Changing a minibinder for a PqqD family protein, step by step

A phenylalanine on an exposed strand stood at the middle of this site, with several side chains of the binder gathered around its ring. It belonged to the target, a PqqD family protein from Novosphingobium sp. TH158, and the binder was a 64-residue miniprotein. All structures and changes in binding here came from computation, and none was measured.

Target sequence: MAMTEHTRISRRETVVSADVSDDAILLDIDSGYFFQLNRTAARIWRLLETPQTLGELTHSLRSSFPADGDAIPADLHVFVADLVDRGIVVAAAG

Starting binder: MKDFEYEYIKVSKEENSPFYIFIVELKNYSEEALDKVVEYFESLYISEEDKKIIEELMELFKNR

That phenylalanine was the target's F34. The binder's second strand ran alongside it, with binder Y20, F22 and V24 making backbone hydrogen bonds to target N38, Q36 and F34. On one side, binder F19 nestled among the target's helices. On the other, the binder's two helices covered F34 and the neighboring target strands. Each step altered the best design so far, called the template, and was compared with it.

The first step combined L44R and L57F, and all told the variant was predicted to bind more weakly. Binder L44 had rested on target Q36, which the arginine hardly reached. F57 spread from target I25 onto V16, S17, A18, L26 and L27, while binder I54 lost its hold on I25. The ring may have crowded its neighbor, but either change could have been responsible, and neither was kept.

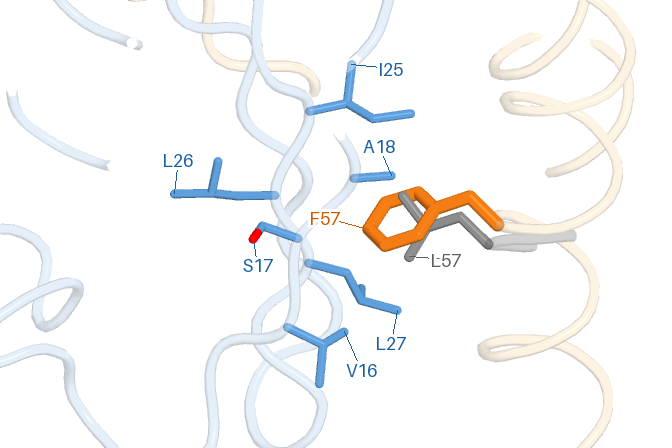
L57F beside target V16, A18, I25 and L27, with the old side chain gray, the new one orange and target residues blue. Dashes in these pictures mark polar contacts in a single prediction; some don't hold up in repeat predictions, and the text doesn't count them.

Next came V24K, which was dropped for far worse predicted binding. Binder V24 had paired its backbone with target F34 and leaned against the ring. The variant could not be placed on the target with confidence. A long, charged lysine probably suited this spot much less than a compact valine, which also favors strands.

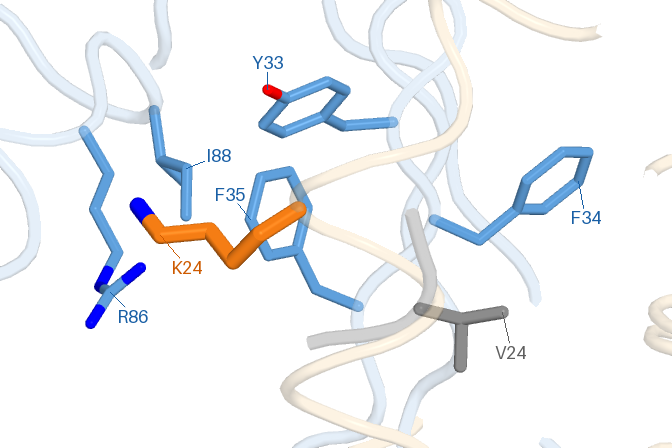
V24K, laid onto the template's pose, near target Y33, F34 and F35.

Introduced into the binder's loop between the helices, Y45E was a large predicted setback. The tyrosine had lain against target V20, S21 and D23 and hydrogen-bonded to D23 and Q36. No reliable complex emerged with glutamate, which removed the ring and would have brought a negative charge up to the already negative D23.

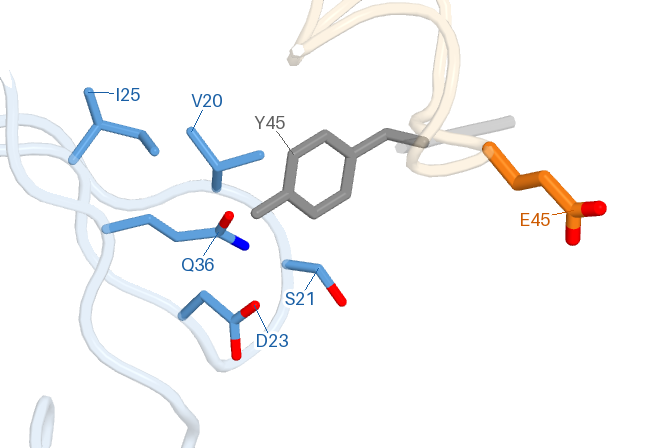
Y45E with target V20, S21, D23, I25 and Q36.

The V37E change seemed to hurt modelled binding badly. From the binder's first helix, V37 had formed part of the nonpolar cover over target F34, and the variant's position on the target was uncertain. Burying a carboxylate is costly, and a phenyl ring offers it little in return for the water it loses.

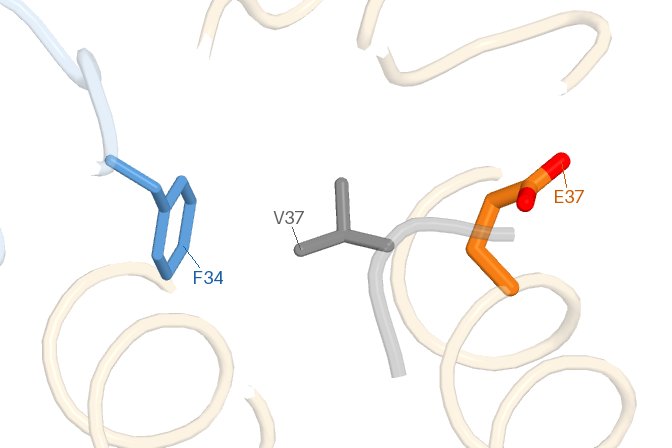
V37E, laid onto the template's pose, beside target F34.

For I23E, the computed verdict was a severely impaired binder. Binder I23 had pressed against target F35 and R86. Glutamate might look like a partner for that arginine, yet no convincing binding arrangement was found. The position apparently needed isoleucine's nonpolar bulk and preference for strands more than it needed a charge.

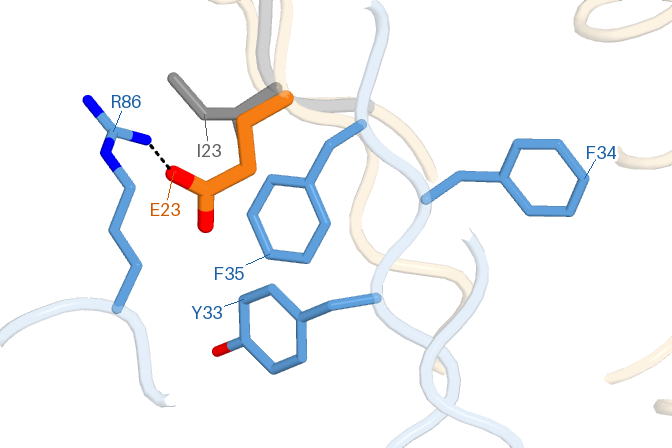
I23E among target Y33, F34, F35 and R86.

Relative to the template, E14Y with D50Y made a far poorer predicted binder. Binder E14 had formed a salt bridge with target R86, though close to the like charge of D82. Binder D50 had touched target V20 and S21 and hydrogen-bonded to the S21 backbone. With no dependable model of the complex, this step could not separate the changes.

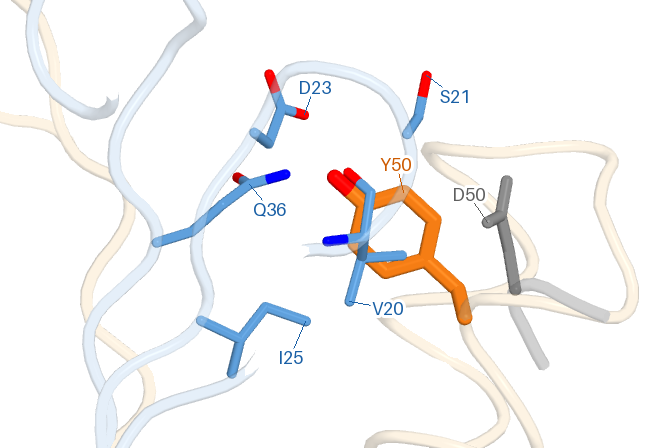
D50Y, laid onto the template's pose, near target V20, S21 and D23.

On its own, E14Y was predicted to bind about the same, and the template stayed. The tyrosine gave up the bridge to target R86 and settled against D82, while binder N16 gained a hydrogen bond to the backbone of target D75. Losing an attraction and a repulsion together may have evened out. That made D50Y the likelier culprit in the previous step.

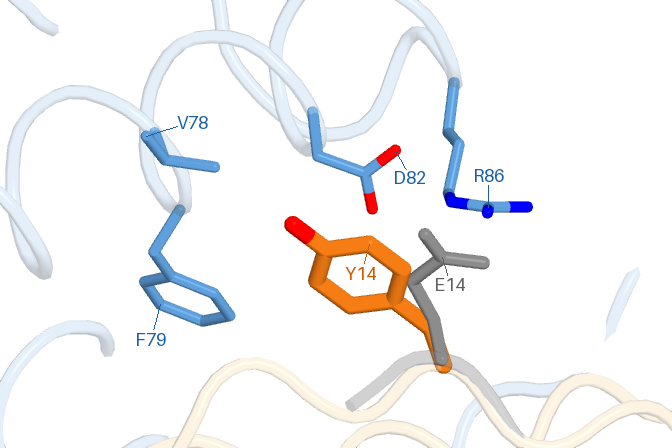
E14Y with target V78, F79, D82 and R86.

The variant pairing P18L with D50Y was set aside, its predicted binding far worse. Binder L18 kept proline's backbone bond to target N38, added one to T40, and shifted from D75 to D68 and I72. Binder Y50 still touched target V20 but lacked the bond to S21. Nearby, binder Y45, I54 and L57 lost contact with target S21, V20 and I25, respectively. This loosening again suggested position 50, although P18L was never tried alone.

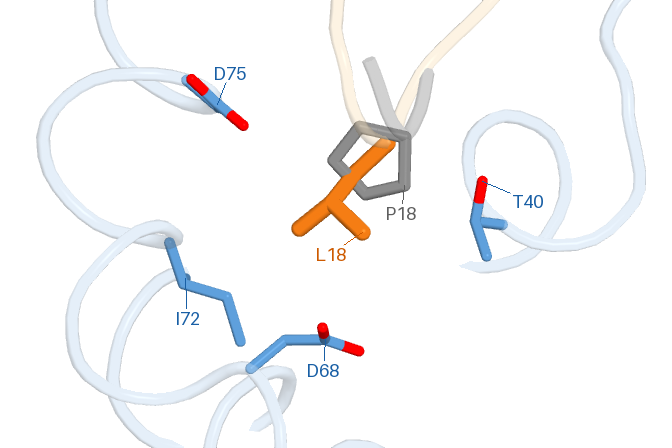
P18L near target T40, D68, I72 and D75.

Putting V24F into the binder was a setback for predicted binding, milder than lysine had been. Like valine, phenylalanine paired with the backbone of target F34 and touched its ring, so the contacts did not explain the loss. Both replacements were bigger than valine, which hinted at limited room.

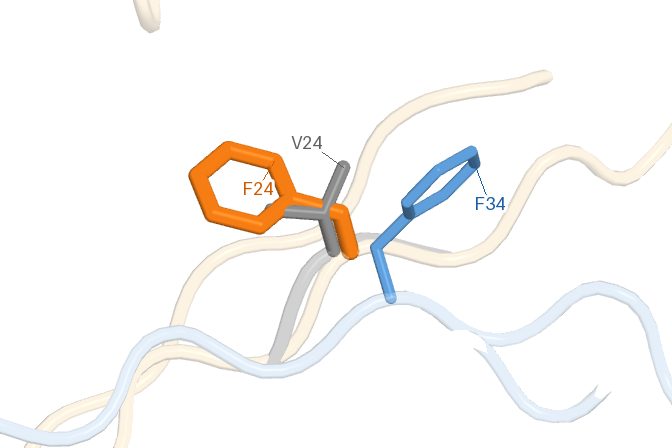
V24F against target F34.

I23P appeared to do great harm to predicted binding. In place of isoleucine's fit against target F35 and R86, there was no trustworthy pose at all. Proline lacks a backbone NH and tends to disrupt strands, so it may have distorted the stretch of binder that paired with the target.

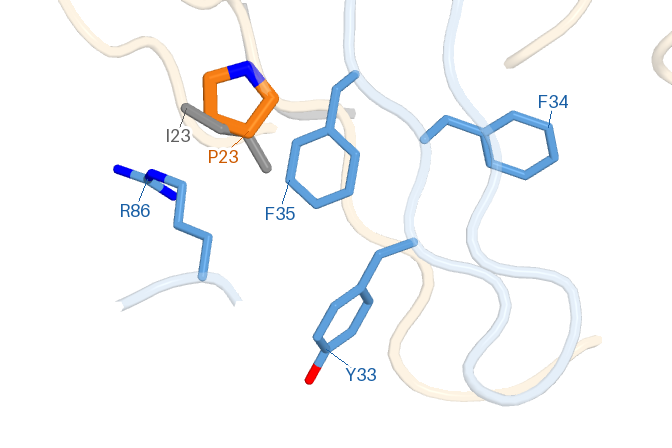
I23P with target Y33, F34, F35 and R86.

With D50F alone, the prediction was a heavily impaired binder that could not be confidently positioned. Phenylalanine has no way to accept the hydrogen bond that binder D50 took from the backbone of target S21. Every variant with a ring here had fared much worse, suggesting a need for something small and polar.

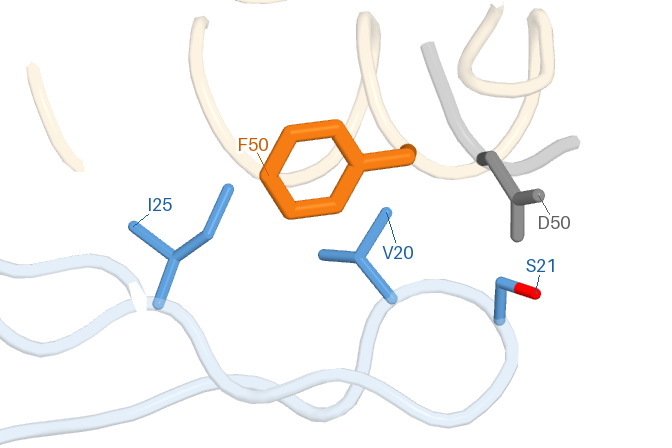
D50F, laid onto the template's pose, near target V20, S21 and I25.

Compared with the template, M58I made a better predicted binder, and the variant became the new template. Methionine and isoleucine both met target F34 from the binder's second helix, so the contacts alone gave no reason. The shorter, branched isoleucine may have fitted the ring more snugly, with less flexibility to give up.

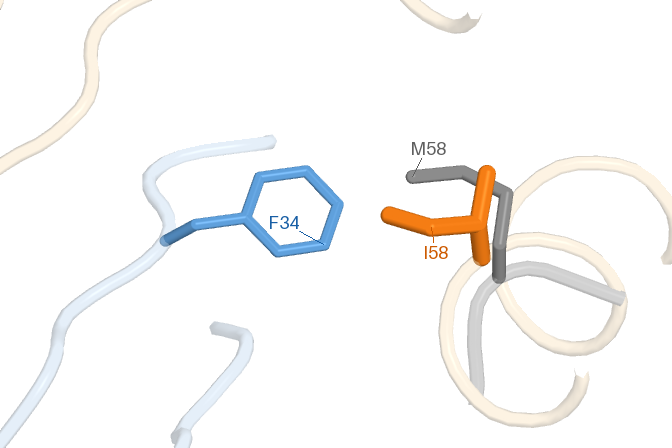
M58I beside target F34.

Overall, the I54V variant was expected to bind more weakly, and it was not kept. Binder I54 had spanned target V20 and I25, whereas valine reached only V20. Removing a single methyl group probably left a gap in this nonpolar patch.

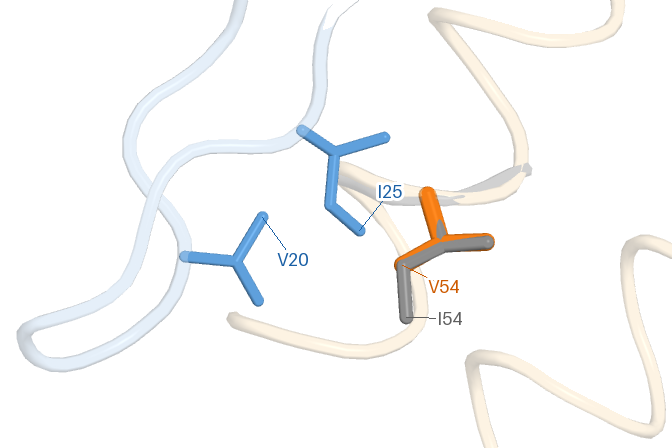
I54V with target V20 and I25.

Y20H together with I46P was a keeper, with better predicted binding, and both entered the template. Binder H20 preserved tyrosine's backbone bonds and packing with target N38, and binder position 46 had no lasting target contact before or after. Elsewhere, binder Y45 gained contact with target I25 and Q36, and binder N16 with target F79. Binder E14 lost its bridge to target R86, and binder D50 its packing on target S21. Proline may have steadied the loop carrying Y45, but neither change could be credited separately.

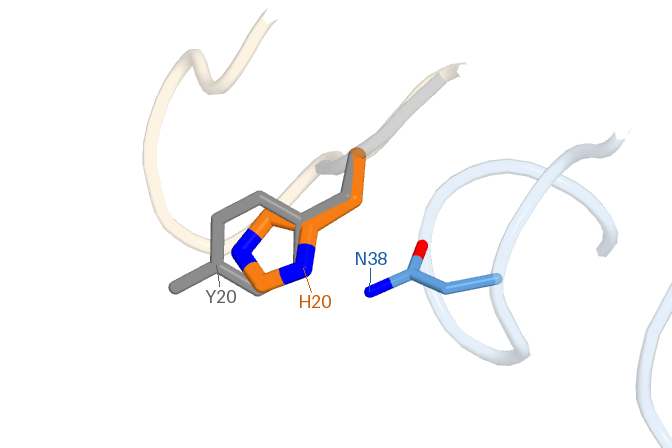
Y20H next to target N38.

Introduced together, F22L and L26K set predicted binding back, so the template stood. Binder L22 retained both the backbone pairing and the packing with target Q36, but binder position 26 moved from target F34 to G32. Binder N16 and P18 also lost contacts with the target's helices. Taking a leucine away from F34 was a plausible cause, though the changes were not separated.

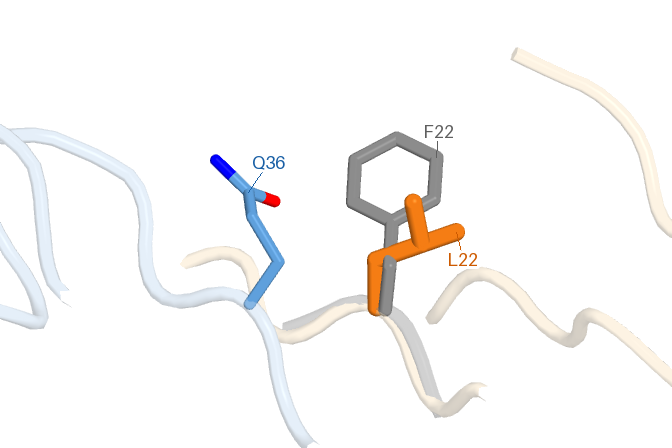
F22L beside target Q36.

The combination of I21S and I53F seemed to hurt computed binding. Binder I21 had touched target F35 and L37, and the small, polar serine kept only L37. Binder I53 had sat on target V20, which phenylalanine merely grazed. Binder P18 also lost its backbone bond to target N38. Both changes thinned nonpolar packing, and either might have mattered.

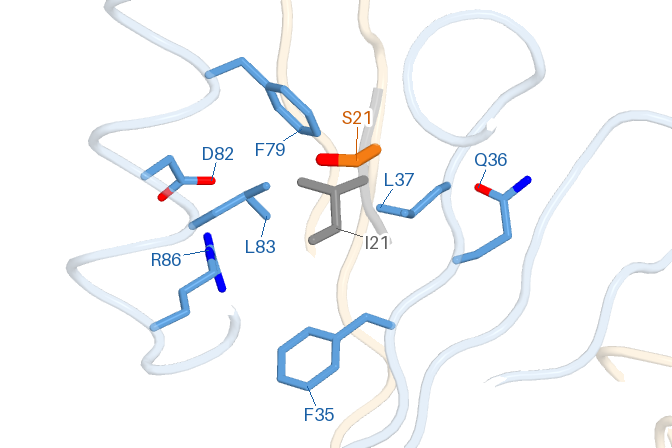
I21S near target F35, Q36, L37 and F79.

The predicted verdict on S17F was an impaired binder. Serine had scarcely brushed target D75, while phenylalanine reached T40, F65, D68 and I72, and binder I9 gained contact with target R86. However, binder N16 came away from target V78 and F79, and binder P18 from target T40. The ring may have won its contacts by pulling the loop out of place, and it was not kept.

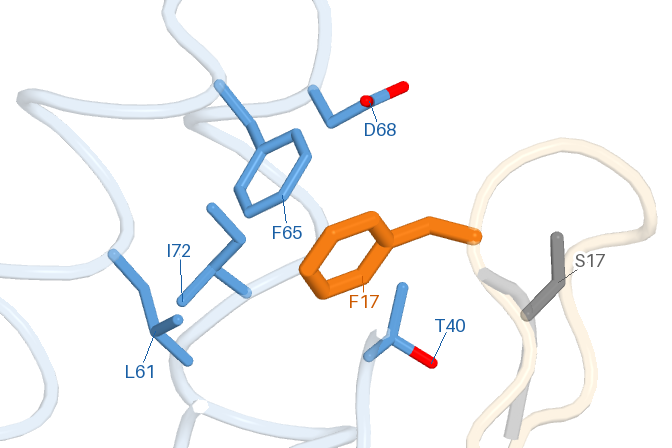
S17F, with the old binder laid onto the new pose, near target T40, F65, D68 and I72.

Against the template, F22E gave a better predicted binder and was carried forward. Glutamate kept the backbone pairing with target Q36 but gave up the ring's packing on it, and binder R64 gained a hydrogen bond to the backbone of target I29. The contacts did not clearly explain the gain. Perhaps a polar side chain was comfortable beside a glutamine, with the backbone doing the essential work.

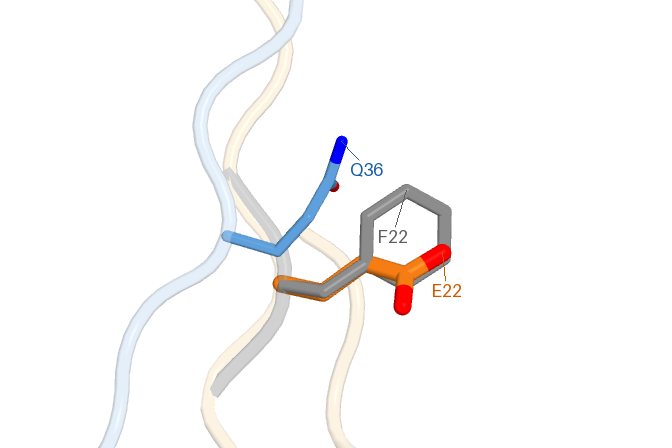
F22E beside target Q36.

The best design overall carried Y20H, F22E, I46P and M58I. It was predicted to bind far better than the start, with a confidently modelled interface in which binder E14 again bridged to target R86.

Final binder: MKDFEYEYIKVSKEENSPFHIEIVELKNYSEEALDKVVEYFESLYPSEEDKKIIEELIELFKNR

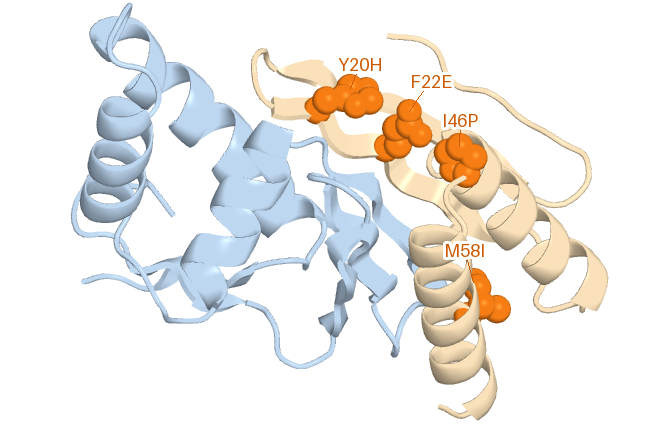
The whole final complex, with the target pale blue, the binder pale orange and side chains that differ from the start as orange spheres.

The predictions favored a binder built on an intact strand, with positions 20, 22 and 24 pairing with the backbone of target N38, Q36 and F34. Polar side chains served at 20 and 22, while 24 did best with compact valine and 23 with isoleucine against target F35. Binder I21 also lay on F35, and binder F19, never changed, stayed tucked among the target's helices.

Around target F34, they favored a nonpolar cover from binder L26, V37, F41, I58 and F61, extended over target V20 and I25 by binder I53, I54 and L57. At the edge of that patch, they favored tyrosine at 45 for target D23 and Q36, and aspartate at 50 for the backbone of target S21. The salt bridge from binder position 14 appeared dispensable.

The changes to avoid, on these predictions, were charges at binder positions 23, 24, 37 and 45, proline at 23, rings at 17, 24 and 50, and a shorter side chain at 54. Reaching more of the target did not by itself improve predicted binding when existing contacts were lost along the way.